# Substitutions in a minibinder against a Nonlabens PIN domain-containing protein

The target was a PIN domain-containing protein from Nonlabens.

Target sequence: MKYFLDTNILVDLVTMRAPFGKVAAQLFETAKKEKWELFSSAISITTTHYILSKSLDNRSATEVIGKILDLLTIVPADSSILRRAVSHPISDYEDAVQFECAASLKGVDGFITRNKKDFKHASIPVFAPEEVLF

Starting minibinder: SEERREEIKRILQLYVFLASYEETDNPELRAALEELRREIDADEVSLERVRELADRFPGQRNIHLILAVVYVARRESQ

The two are predicted to dock like this:
Amino acid sequence: MKYFLDTNILVDLVTMRAPFGKVAAQLFETAKKEKWELFSSAISITTTHYILSKSLDNRSATEVIGKILDLLTIVPADSSILRRAVSHPISDYEDAVQFECAASLKGVDGFITRNKKDFKHASIPVFAPEEVLF
Amino acid sequence: SEERREEIKRILQLYVFLASYEETDNPELRAALEELRREIDADEVSLERVRELADRFPGQRNIHLILAVVYVARRESQ
Repeated sequence: MKYFLDTNILVDLVTMRAPFGKVAAQLFETAKKEKWELFSSAISITTTHYILSKSLDNRSATEVIGKILDLLTIVPADSSILRRAVSHPISDYEDAVQFECAASLKGVDGFITRNKKDFKHASIPVFAPEEVLF
Repeated sequence: SEERREEIKRILQLYVFLASYEETDNPELRAALEELRREIDADEVSLERVRELADRFPGQRNIHLILAVVYVARRESQ
């Protein structure tokens, strides 16, 4: 299985805030057990670092990012992806860029987000994290 | 404060998750990390137990990070 993760899934993991942190941890554990390929974007990584830096010093937040990068593959966003996001029906541009990154993956099985309503009219399946776990 | 205590707990939970996720080849370490996770979740983690784990697994950076956090938390509570 190939799943692209919304930024909020990474943020849930690193904040460990109940109940979302536990679900995110289960997603990564299930992915390891079932040998799923997990993907995300550079935007998600820089946002996650910013959130971590509110609780950790910068060096520690950067070390955690290094560990997070070992858990998933980053889909690069080039000019083509950014331009397609300009025309995408998703209203939030950052969400549109993430979705275009996911859509560029050959054989992607879904886009995982807690906010399915923000991804209406999606060309690939959209799941809440609980939907792929249970 | 309670907010500070909850923040520390979440940091400990993150570090033990990362340690457990990275460990695949040592069943003793995996079992110890799972036990430590349960203790953190139950607010029962102790400096003495984490120090014992760090002594038992001296090459495990994540355990040393957990030890540092627990140590600082104990000093802040005094």

All structures and effects on binding described here were computationally predicted, not measured.

## Helix 1 and the loop that follows it

The first mutant combined L14K and E22D. Binder Leu14 had rested against target Val14 and Met16, while binder Glu22 formed a salt bridge with target Lys67. The modelled interface deteriorated sharply, and no reliable binding mode emerged. Putting a charge against a nonpolar patch was a plausible cause, though the shorter acid may also have contributed.

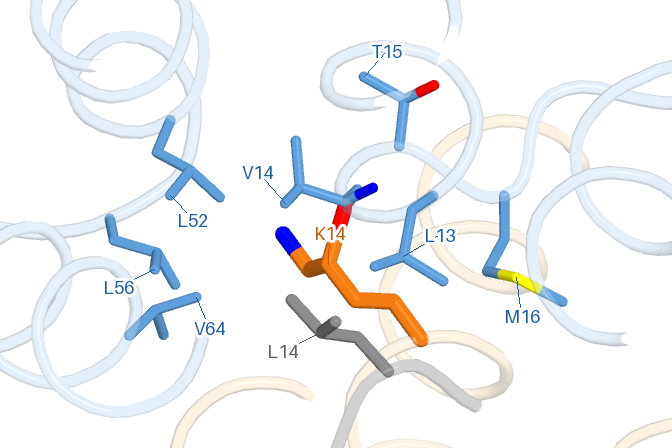
L14K near target Val14 and Met16, with the old side chain in gray, the new one in orange and target residues in blue. The close-ups each come from a single predicted structure, whose polar contacts are dashed; some don't hold up in repeat predictions, and the text doesn't count them.

R10F replaced a binder arginine that lay along target Met16 and Arg17. This was predicted to be severely damaging. The mutant could not be placed with confidence, so I could only infer that a rigid ring was a poor substitute for a flexible chain with a polar tip.

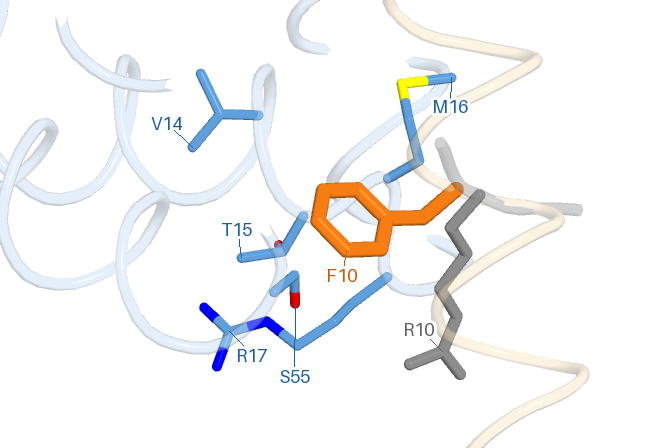
R10F beside target Thr15, Met16 and Arg17.

L14I and L18V altered the binder leucines touching target Val14 and Met16, and target Lys67, respectively. The mutant was a far poorer predicted binder, again without a dependable pose. Both replacements were hydrophobic, but branching at the β-carbon changes shape and suits a helix less well, which may have mattered at either position.

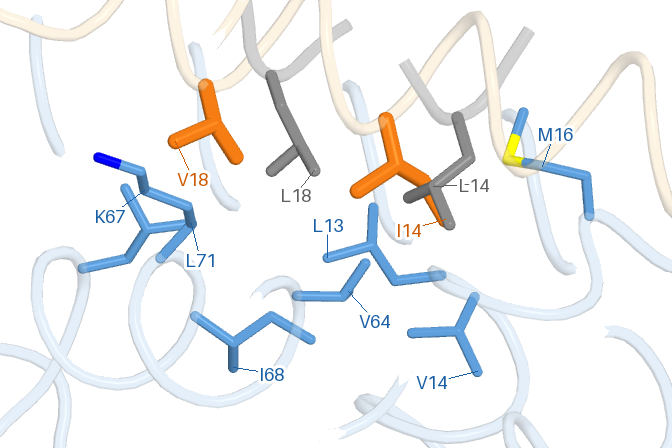
L14I and L18V facing target Val14, Met16 and Lys67.

Y21L removed a binder ring that contacted target Phe28, Lys32 and Leu71. The substitution was predicted to boost binding and gave a new running best. Leu21 met target Glu29 and Leu71 and kept the backbone hydrogen bond to Lys32, while binder Arg10 gained one to the backbone of target Thr15. A smaller aliphatic side chain perhaps let the helix seat more comfortably.

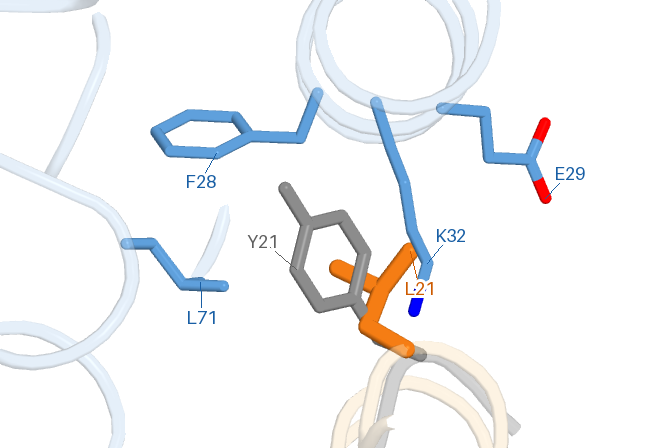
Y21L among target Phe28, Glu29, Lys32 and Leu71.

Next came E7D with E23A. Binder Glu7 had hydrogen-bonded to target Ser55, and binder Glu23 only grazed target Lys32. The pair was predicted to be neutral, so the running best stood. Asp7 hardly reached Ser55, Ala23 made no lasting contact, and binder Arg10 traded its hydrogen bond to target Thr15 for simple contact. These polar interactions apparently counted for little.

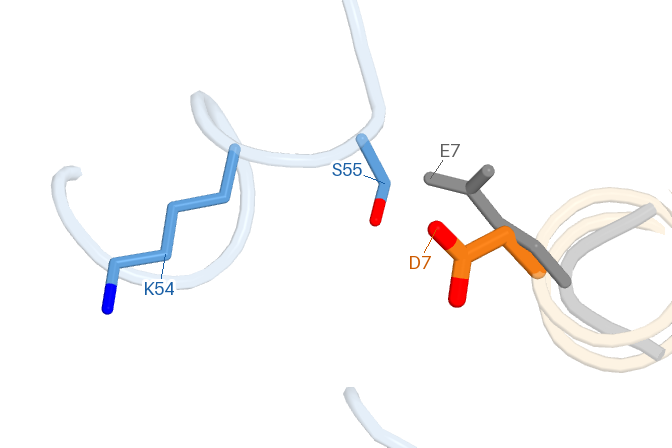
E7D next to target Lys54 and Ser55.

L14N and L18A changed binder Leu14, then against target Val14, and binder Leu18, against target Lys67. Together they were predicted to diminish binding drastically. There was no trustworthy pose to inspect, but a polar amide and a lone methyl group would both offer less hydrophobic surface than leucine.

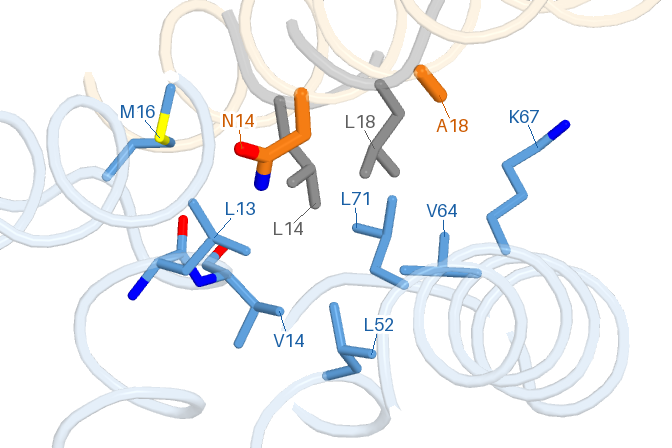
L14N and L18A near target Val14, Met16 and Lys67, with the mutant overlaid on the earlier design's pose.

## The sites around target Phe28 and Lys67, and positions farther out

L21M was paired with N62A. Binder Leu21 had touched target Glu29 and Leu71, and Asn62, on binder helix 4, hydrogen-bonded to target Lys67. The modelled interface improved, and both substitutions were carried forward. Met21 reached target Phe28, Glu29, Lys32 and Leu71, retaining the backbone hydrogen bond, and binder Leu18 picked up target Val64. Ala62 had no stable partner. Methionine's flexible reach offered a reasonable explanation, although neither substitution was tested alone.

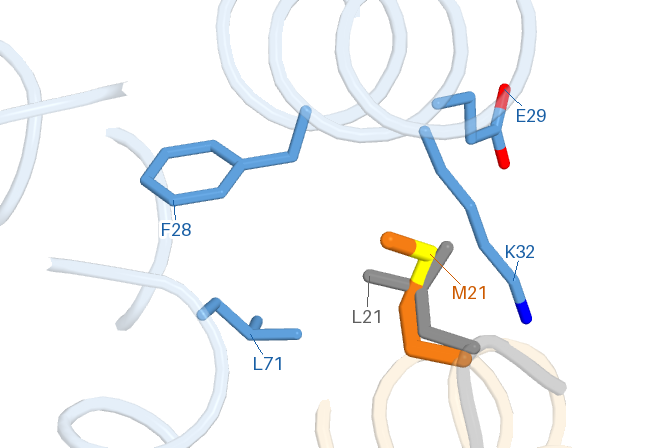
L21M against target Phe28, Glu29, Lys32 and Leu71.

E28A trimmed a glutamate on binder helix 2 that had no persistent contact with the target. It was predicted to be tolerated but was not adopted. The alanine made no contact either, as expected away from the interface.

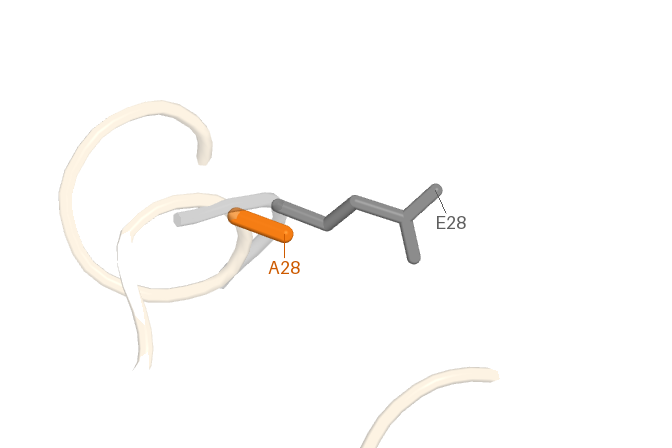
E28A, with no target residue near enough to be drawn.

E7D on its own shortened the binder side chain that hydrogen-bonded to target Ser55. Predicted binding was essentially unchanged, and Glu7 stayed. Asp7 no longer engaged the target, which again suggested that this hydrogen bond was dispensable.

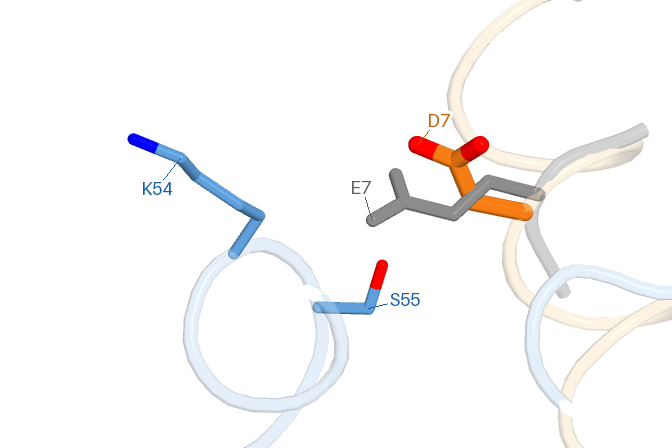
E7D alongside target Lys54 and Ser55.

## The surface around target Glu63 and Val64

R61S and A68R both lay on binder helix 4, where Arg61 had formed a salt bridge with target Glu63 and Ala68 had no regular partner. This mutant was a better predicted binder and became the running best. Arg68 took over the bridge to Glu63 and hydrogen-bonded to target Ser60, while Ser61 hydrogen-bonded to target Lys67. Binder Tyr15 also gained contact with target Val64, and binder Ser20 and Glu23 made backbone hydrogen bonds to target Lys32. Moving the charge along the helix probably matched the target's polar groups better, but the credit belonged to the pair.

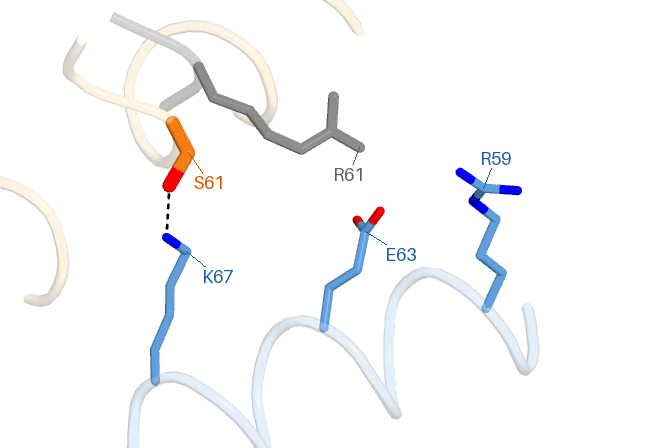
R61S near target Arg59, Glu63 and Lys67.

Y15L replaced the binder tyrosine lying against target Leu56 and Val64. It was predicted to be beneficial and joined the running best. Leu15 itself merely brushed Val64. Elsewhere, binder Arg4 hydrogen-bonded to the backbone of target Ser55, binder Leu14 reached target Leu13, and binder Ala62 met target Lys67. Binder Phe17, Leu18 and Ser20 lost their contacts with target Met16, Val64 and Lys32, respectively. This exchange did not clearly explain the gain, though removing a bulky ring may have let the helices settle.

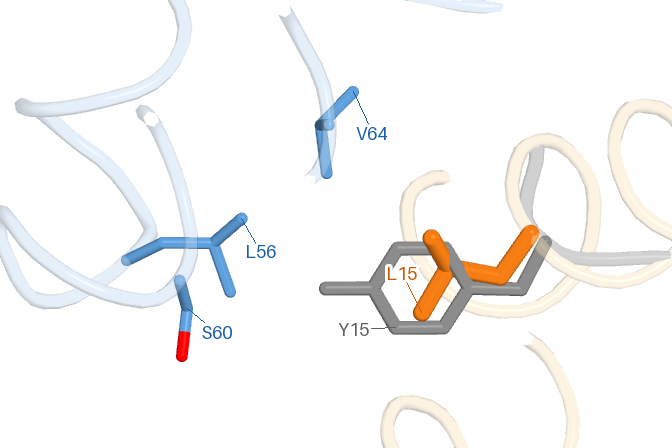
Y15L opposite target Leu56, Ser60 and Val64.

L15M and L18F changed binder Leu15, at the edge of target Val64, and binder Leu18, against target Lys67. The combination was predicted to be deleterious and was dropped. Met15 did engage Val64, and Phe18 spread over target Val64, Lys67, Ile68 and Leu71. However, binder Met21 lost target Leu71 and binder Ala62 lost Lys67, so the added bulk may have displaced useful neighbors.

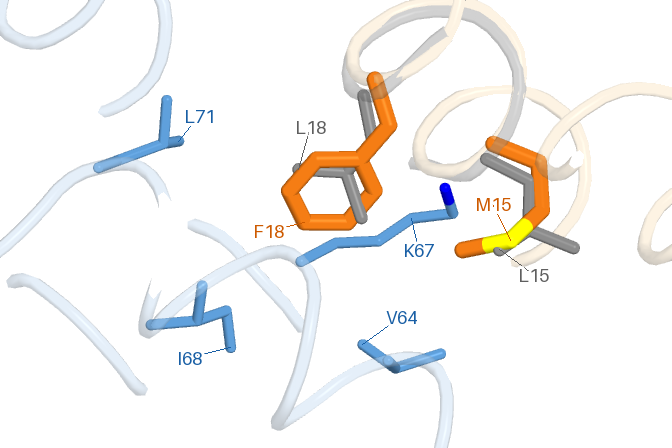
L18F and L15M facing target Val64, Lys67, Ile68 and Leu71.

## The patch around target Met16

Q13V accompanied L14I. Binder Gln13 had scarcely touched target Met16, whereas binder Leu14 nestled against target Leu13, Val14 and Met16. The modelled interface deteriorated, leaving the running best in place. Val13 remained marginal, Ile14 lost Leu13, and binder Arg10 lost its hold on target Thr15, Met16 and Arg17. Binder Leu65 and Val69 gained contacts with target Val64 and Leu56, evidently without compensating. As with the earlier L14I mutant, β-branching may have disturbed the fit of helix 1, but neither substitution was isolated.

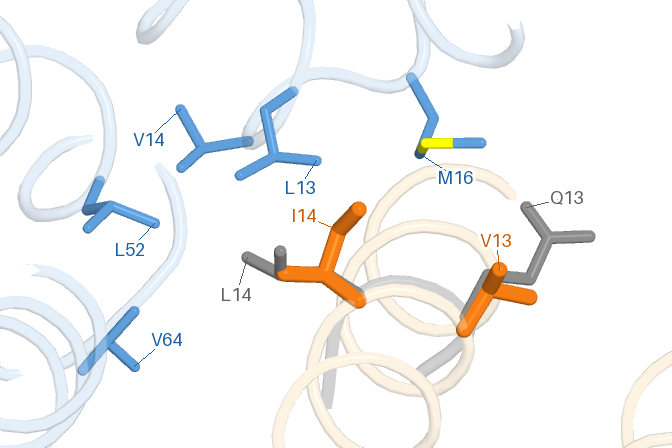
L14I and Q13V beside target Leu13, Val14 and Met16.

## The rim from target Ser55 to Glu63

L53I was combined with R68K. Leu53, on binder helix 3, had no consistent target contact, while binder Arg68 bonded to target Ser60 and Glu63 and sat near the like-charged Arg59. The pair was predicted to be neutral and was not kept. Ile53 stayed clear of the target. Lys68 retained Ser60 and moved its salt bridge to target Asp57, while binder Arg10 lost its hydrogen bond to target Thr15.

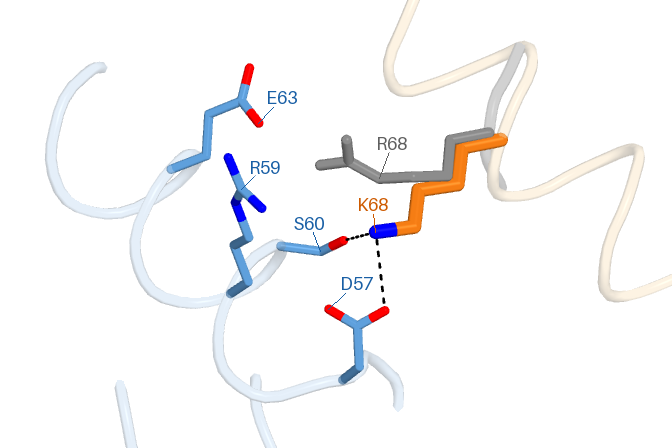
R68K, from the double mutant, among target Asp57, Arg59, Ser60 and Glu63.

R68K alone changed the same binder arginine, the partner of target Ser60 and Glu63. The mutant was neither a better nor a poorer predicted binder, and Arg68 remained. Lysine again bonded to target Asp57 and Ser60, and this time binder Arg4 lost its hydrogen bond to target Ser55. Either basic side chain, it seemed, could find an acidic partner here.

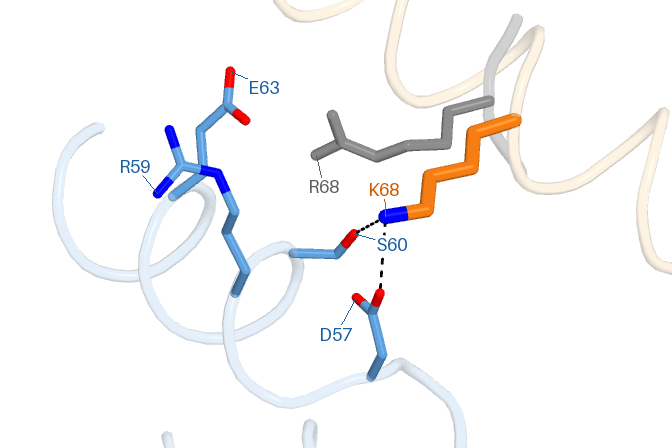
R68K among target Asp57, Arg59, Ser60 and Glu63.

V72K put a charge on binder helix 4 where valine had not engaged the target. It was predicted to be tolerated, with no advantage over the running best. Lys72 only skimmed target Asp57, probably too loosely to help.

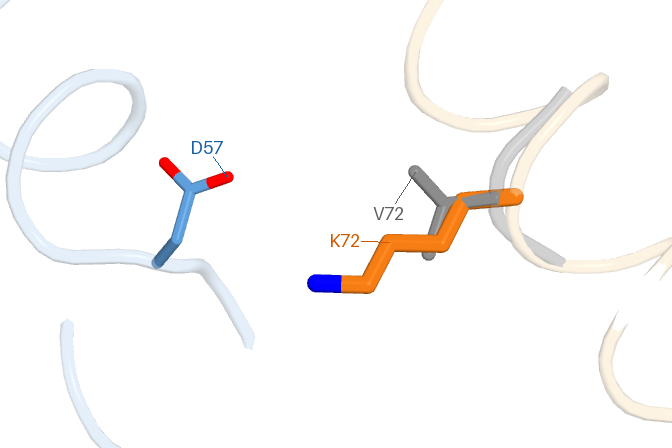
V72K near target Asp57.

I11L changed the binder isoleucine resting on target Ser55 and Leu56. The modelled interface held steady, and Ile11 was retained. Leu11 covered the same residues, binder Leu65 gained contact with target Lys67, and binder Arg4 lost its hydrogen bond to Ser55. This site appeared to accept either aliphatic shape.

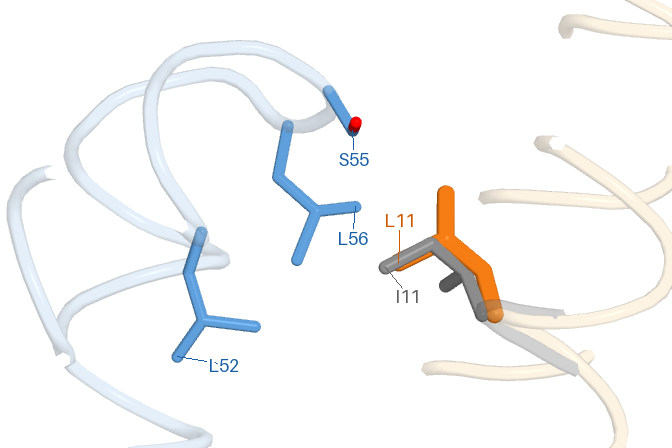
I11L against target Leu52, Ser55 and Leu56.

## The whole interface

The best design overall was the one reached with Y15L. Relative to the start it carried Y15L, Y21M, R61S, N62A and A68R, and it was a far better predicted binder, with a confidently modelled interface.

Final sequence: SEERREEIKRILQLLVFLASMEETDNPELRAALEELRREIDADEVSLERVRELADRFPGQSAIHLILRVVYVARRESQ

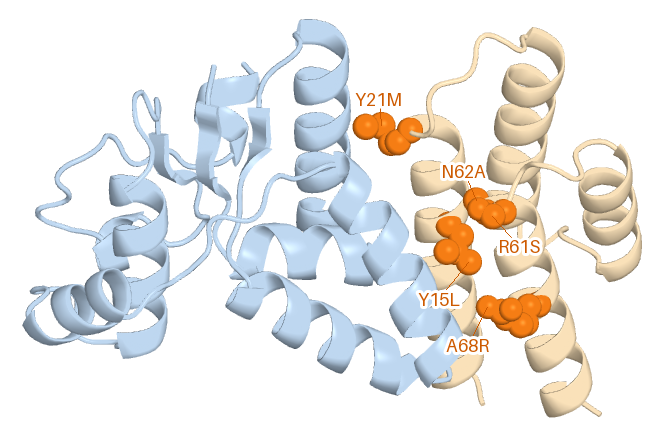
The final complex, with the target in pale blue, the binder in pale orange and side chains that differ from the start as orange spheres.

The predictions favored a largely hydrophobic face on binder helix 1. That meant Leu14 against target Leu13, Val14 and Met16, Leu18 against target Lys67, and isoleucine or leucine at position 11 over target Leu56. Binder Phe17, never substituted, covered target Leu13, Ala25, Phe28 and Glu29. Leucine was preferred to tyrosine at binder positions 15 and 21, and Met21, introduced with Ala62, did better still.

Around that core, the models favored binder Arg10 along target Thr15 to Arg17, and arginine or lysine at position 68 near target Ser60 and its acidic neighbors. Binder Ser61 and Glu22 supplied polar partners for target Lys67, while the hydrogen bond from Glu7 appeared optional.

The predictions argued against phenylalanine at binder position 10 and against disturbing Leu14 or Leu18. Every mutant that changed either leucine was a poorer predicted binder, whether the replacement was charged, polar, small, β-branched or aromatic, although each also carried a second substitution.